# Mutating a minibinder against an Oceanispirochaeta C_GCAxxG_C_C family protein

Target sequence: MGILKKVQDSGQNRMNIKDPCDRAIDLHKQGFNSAQSVLGAFHEKLGIDEKTAIALAAGFGAGIGTMQKTCGALTGALMVLGCRYYDSDSVFESKQLLFEETQKILLAFNEKFGSTECFSLLKIDFHKPGGLQKVREKRLFETHCQAYIRESCRLLKEAGL

Starting minibinder: QPLTPVEQLEEYIESLSGADRQDAQIEFAIFRLHAAAAADGGPEARRVYEAYFAEQRRRLAEYGIDITEDEYEEVARRIR

Computed backbone of the complex, before any changes:
């Protein structure tokens, strides 16, 4: 039993790469989008490989393929929930539970940040000339999107992940 | 041998990481969306596309990259 062991020392201030929340931020800093970051960080708890998780989530960045709809931190969290709660041996009941957990995460996220949609959260239109330049100048991916990632990870932990 | 504008942009993109790389990926995806809309749309879709590209060209010129529309499209097509 000498494989990777999670570091749980309460006195440590270092990032714990086995903690999904810390891993999600690390992935985002590497350039993965918010959905890839959240789903990828939970890959071990879900029993799927990280490369597959990153691929499945790839299209959900920038509010679903740049359209600035649902935040990638949330769509990534929804994929985690699906993998955790969906049970092909109990389809009706597991989908019921999945919708309830989905509603809890979306409502809590909306209560904290005022929206679930990228456009409303960032208030900058990616599709207007100069929009992404403003995102960079204001460092919104670091200051806003990483906060959304942290909260989605926190909500997933509350849901039993 | 001096780099072509295509090669200059590709080298610039390959040097990016983190938020900078994510930003470039979003820019190319949006460029392709507007280029497709302009090909199938009327004068308004064409004006939107042209305004978008003009801003991208202006920003790249600030980095010393003087690139034509066709060259930018070639890079956008190749980036994955």

All structures and binding effects described here were computed, and none was measured.

## Round 1: D20N and Q22G

The binder mutations D20->N and Q22->G ranked worse than the starting design, which remained the baseline. In the binder's second helix, D20 had formed a salt bridge with target R136, and Q22 had rested against target N33 and F141. The variant could not be placed reliably, so its contacts were unknown. Asparagine lacks the bridge's negative charge and glycine tends to destabilize helices, so either may have mattered.

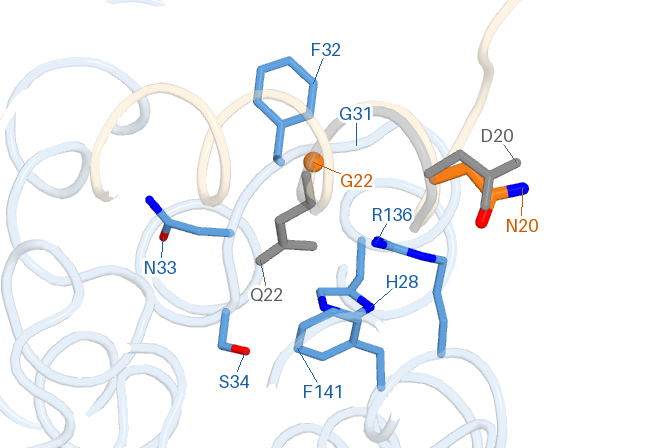
D20->N and Q22->G near target N33, R136 and F141, with old side chains gray, new ones orange and target residues blue. Each close-up shows one of several predicted models, with close polar atoms joined by dashes; the text goes by what most predictions agree on, which may be fewer bonds.

## Round 2: D23T and I26M

D23->T and I26->M, both in helix 2, gave a large predicted gain and became the baseline. T23 kept the contact with target R136 and added L132. M26 still met target A62, T66 and L132, but reached F126 in place of F141. Threonine's methyl group and methionine's flexible chain may have suited this largely nonpolar patch, though their contributions could not be separated.

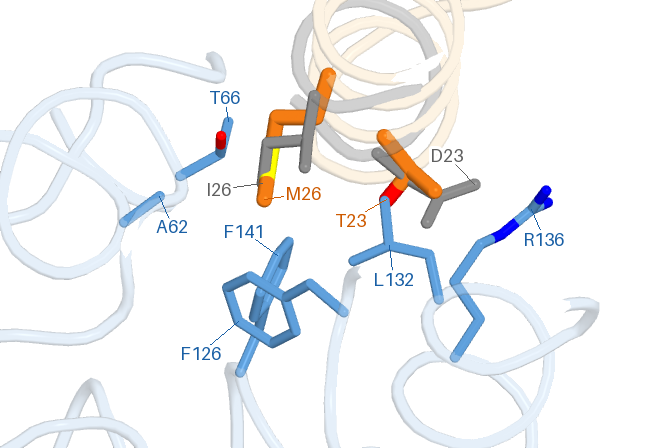
D23->T and I26->M among target A62, T66, F126, L132, R136 and F141.

## Round 3: Q25E and L33Y

Q25->E with L33->Y was superior by the score, and both were carried forward. Binder position 25 made no lasting target contact before or after. Farther along helix 2, L33 had only grazed target M67 and H127, whereas Y33 lay against both. The ring's greater reach was a plausible explanation, although an indirect effect of E25 remained possible.

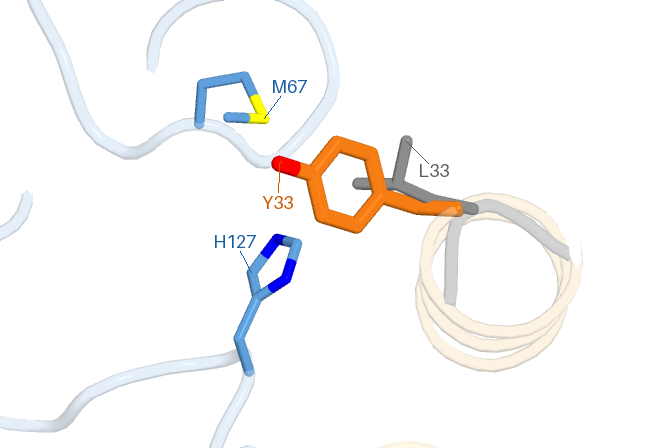
L33->Y beside target M67 and H127.

## Round 4: Q22V and E55H

Q22->V and E55->H produced a predicted loss and were discarded. V22 retained target F141 but exchanged N33 for G31. In helix 3, H55 kept target P129 and added contact with G130, including a hydrogen bond to its backbone. Meanwhile, binder Y52 lost target H127. The new bond may not have compensated for the lost contacts.

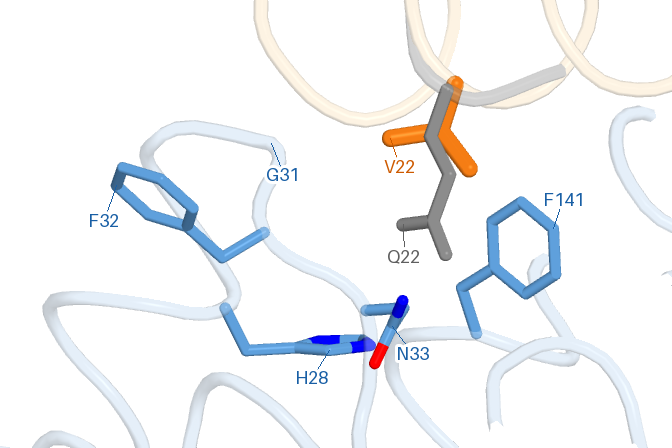
Q22->V near target G31, N33 and F141.

## Round 5: E27R and R59L

The pair E27->R and R59->L ranked far worse, leaving the baseline unchanged. In that baseline, binder E27 and R59 both hydrogen-bonded to target Q133, and E27 also touched L132. No dependable arrangement emerged for the variant. Leucine's side chain cannot hydrogen-bond, and arginine at 27 may have brought positive charge too close to target R136.

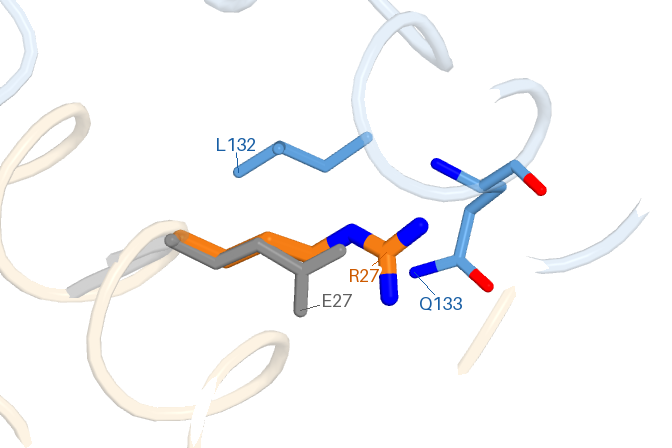
E27->R, overlaid on the baseline's pose, near target L132 and Q133.

## Round 6: I30V and R59F

I30->V with R59->F was far inferior by the score and was dropped. Binder I30 had sat against target T66, F126 and H127, and the shorter valine missed F126. F59 contacted target Q133 and R136 but gave up the hydrogen bond. Binder M26 also lost target T66. New contacts elsewhere, including a salt bridge from binder D20 to target R139, apparently did not offset these losses.

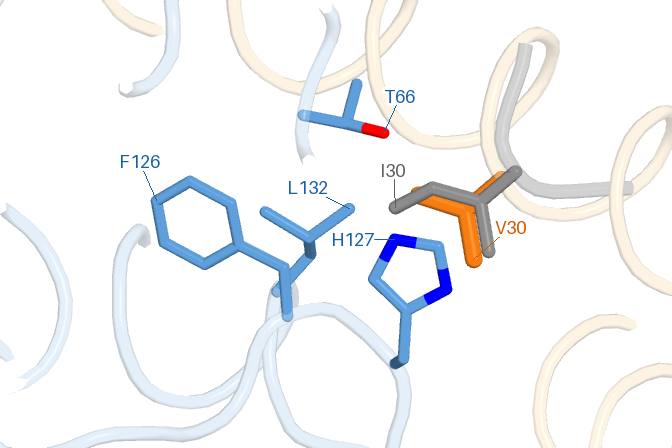
I30->V beside target T66, F126, H127 and L132.

## Round 7: Y52M and R59F

Y52->M and R59->F, both in helix 3, ranked worse and were not kept. M52 extended the tyrosine's contact with target H127 to K128 and P129. F59 again lacked the hydrogen bond to target Q133, and binder D20 switched its salt bridge from target R136 to R139. The broader contact at 52 may have been worth less than these polar interactions.

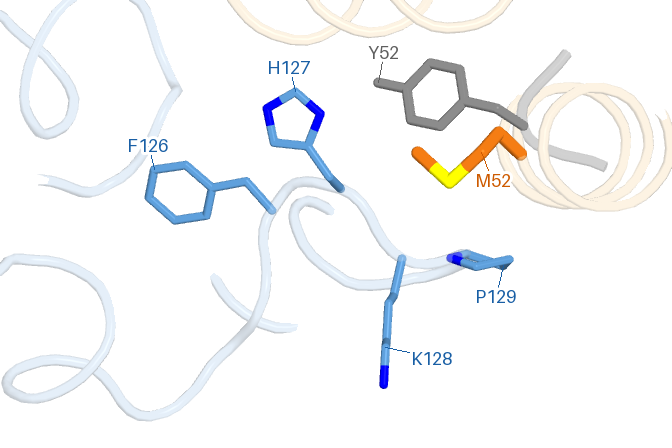
Y52->M along target H127, K128 and P129.

## Round 8: M26T and I30V

A large predicted loss followed M26->T and I30->V, so the baseline stood. Its M26 spanned target A62, T66, F126, L132 and F141, while T26 reached only F126 and L132. This time V30 retained the isoleucine's partners. Shortening two side chains on the same helix face probably left the nonpolar patch underfilled.

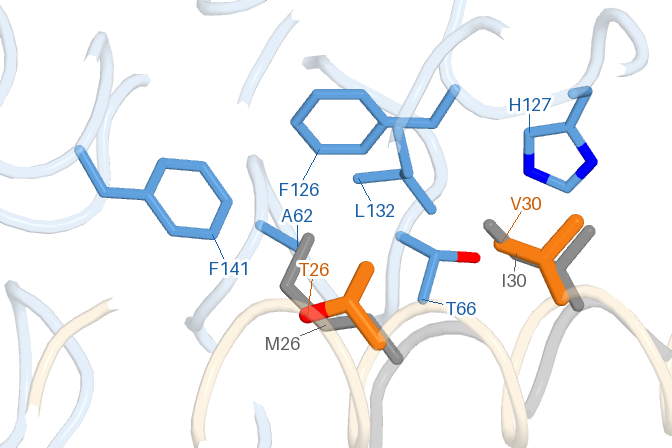
M26->T and I30->V facing target A62, T66, F126, H127, L132 and F141.

## Round 9: G18E and A51L

G18->E and A51->L ranked far worse and were set aside. G18, in a binder loop, had skimmed target K29, Q30 and G31, and E18 settled against Q30. L51, like the alanine, scarcely met target P129. Binder A19 and Q22 both lost target F141, and Q22 also lost N33. Replacing the flexible glycine may have displaced the start of helix 2.

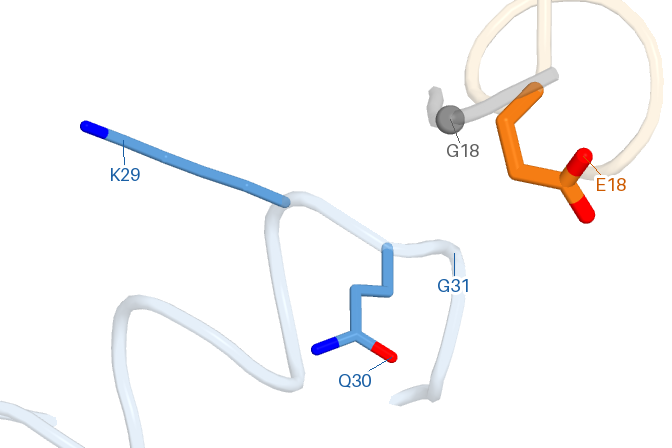
G18->E near target K29, Q30 and G31.

## Round 10: A29N and R59N

By the score, A29->N with R59->N was far inferior, and neither was retained. N29 turned a marginal contact with target T66 into a hydrogen bond. N59, however, only brushed target Q133 and no longer bonded to it. Asparagine was polar but probably too short to stand in for arginine.

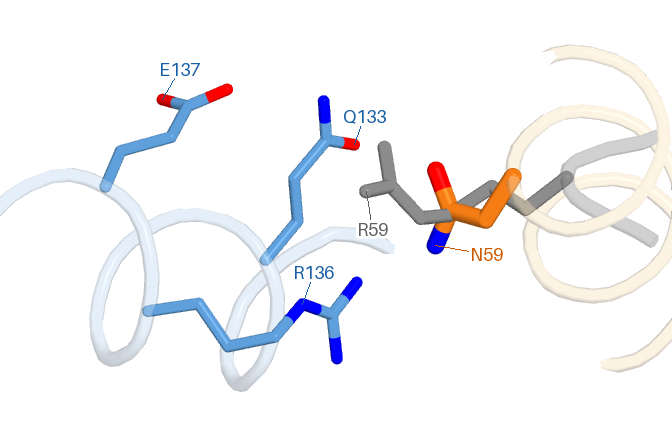
R59->N near target Q133, R136 and E137.

## Round 11: E27N and A51Y

E27->N and A51->Y brought a large predicted loss and were abandoned. N27 lost the hydrogen bond to target Q133 and most of the contact with L132, and binder R59 no longer lay against Q133. Despite its bulk, Y51 hardly engaged target P129. The contact changes pointed toward the shorter, neutral residue at 27, without isolating it.

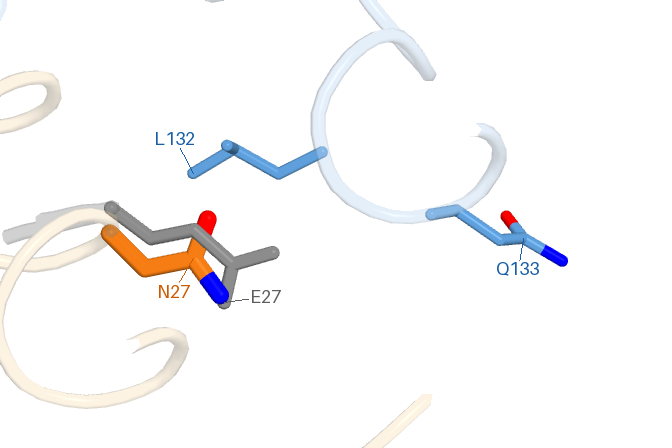
E27->N beside target L132 and Q133.

## Round 12: T23L and M26I

T23->L with M26->I, which restored the original residue at 26, ranked worse and was not adopted. L23 kept target R136 and traded L132 for V135 and F141. I26 missed target T66 and F126, and binder D20 lost its salt bridge to R136. As in the starting design, isoleucine fell short of F126, suggesting that methionine's reach was useful.

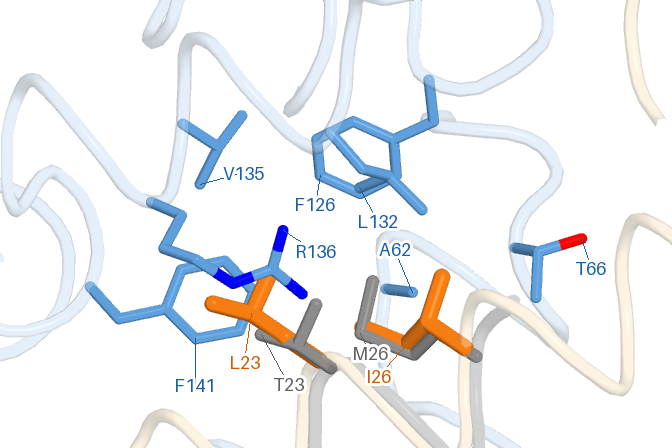
T23->L and M26->I among target T66, F126, L132, V135, R136 and F141.

## Round 13: I30M and R59N

I30->M and R59->N were far inferior by the score, so the baseline held. M30 preserved the contacts with target T66, F126 and H127, but N59 had no persistent partner, and binder E55 lost target P129. Together with round 10, this suggested that asparagine at 59 weakened helix 3's attachment, although M30 may also have contributed.

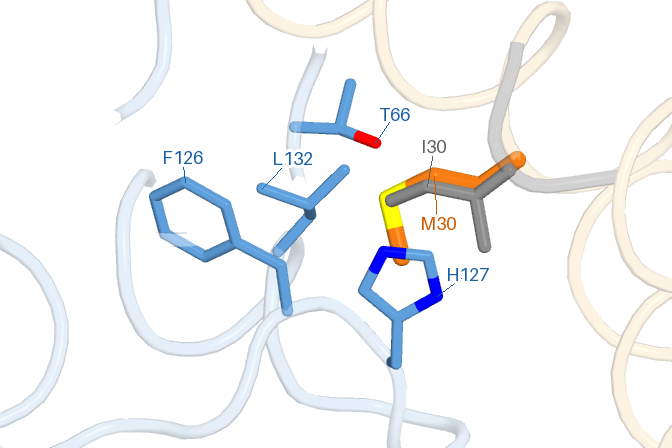
I30->M against target T66, F126, H127 and L132.

## Round 14: Q22V and Y52K

Q22->V and Y52->K gave a large predicted loss and were discarded. The original residues had contacted target N33 and F141, and target H127, respectively. The variant's position on the target was too uncertain to reveal new contacts. Valine at 22 had allowed a defined complex in round 4, casting some suspicion on replacing the aromatic ring at 52 with charged lysine.

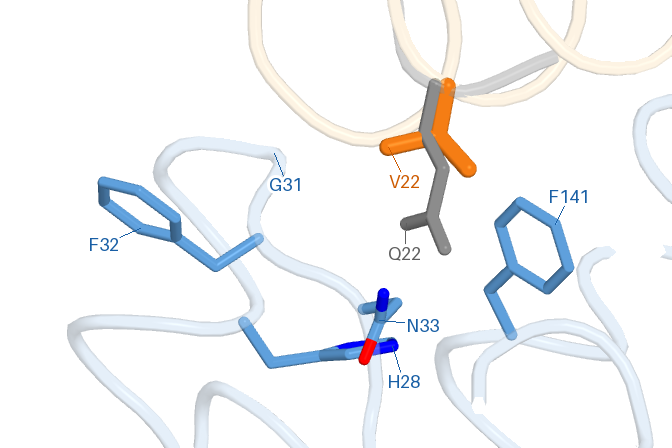
Q22->V, overlaid on the baseline's pose, near target G31, N33 and F141.

## Round 15: M26Y and Y52N

The combination of M26->Y and Y52->N ranked far worse and was not kept. Y26 retained target A62, T66, L132 and F141 but lost F126. N52 made only glancing contact with target H127 and P129. A rigid ring may have fitted less well at 26, while asparagine offered little surface at 52.

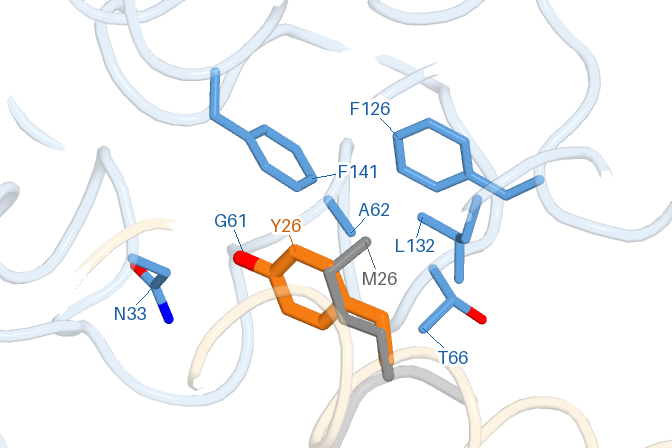
M26->Y among target A62, T66, F126, L132 and F141.

## Round 16: E27D and R59H

E27->D with R59->H was inferior by the score and left the baseline in place. D27 kept target L132 and formed a salt bridge with R136, while binder D20 shifted from R136 to R139. H59 still touched target Q133, but neither new residue hydrogen-bonded to it. Both were probably too short to reproduce those bonds.

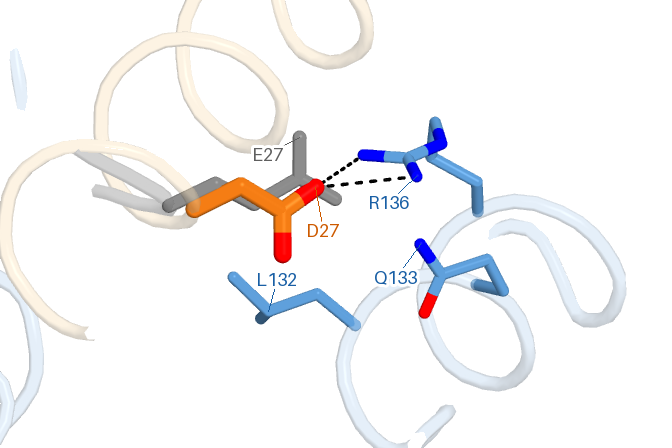
E27->D near target L132, Q133 and R136.

## The final design

The best design came from round 3 and carried D23->T, Q25->E, I26->M and L33->Y. It ranked far better than the start, and its interface was predicted with confidence.

Final sequence: QPLTPVEQLEEYIESLSGADRQTAEMEFAIFRYHAAAAADGGPEARRVYEAYFAEQRRRLAEYGIDITEDEYEEVARRIR

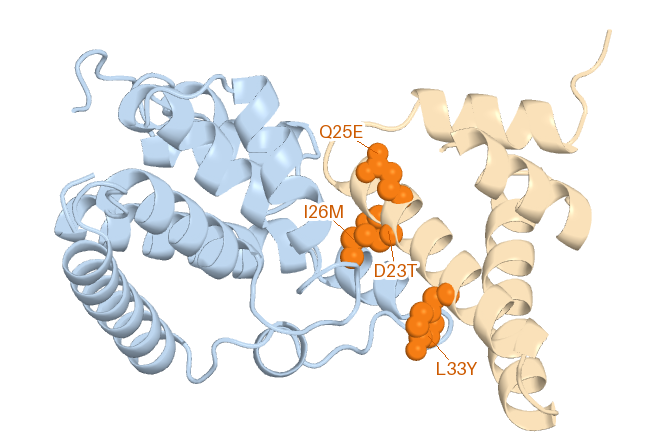
The final complex, with the target pale blue, the binder pale orange and side chains that differ from the start as orange spheres.

## What the predictions favored

Helix 2 carried most of the modelled interface. The predictions favored a long, flexible, nonpolar side chain at binder 26, where methionine covered target A62, T66, F126, L132 and F141. It was flanked by compact T23 against target L132 and R136, and nonpolar I30 against T66, F126 and H127. Target H127 appeared to suit aromatic neighbors: binder Y33, which also met M67, Y52, and the hydrogen-bonding H34.

Around this core, the favored design kept long polar residues, E27 and R59, bonded to target Q133, and acidic D20 paired with target R136. Binder A19 and Q22 covered target F141, and E55 met target P129.

Because mutations came in pairs, preferences at single positions remained inferences. The predictions argued against shortening 26 or 30, putting a ring at 26, removing the ring at 52, replacing G18 or Q22, and above all giving up the hydrogen bonds to target Q133. Extra bulk at 51 added no real contact, and new contacts elsewhere repeatedly failed to make up for disturbing established ones.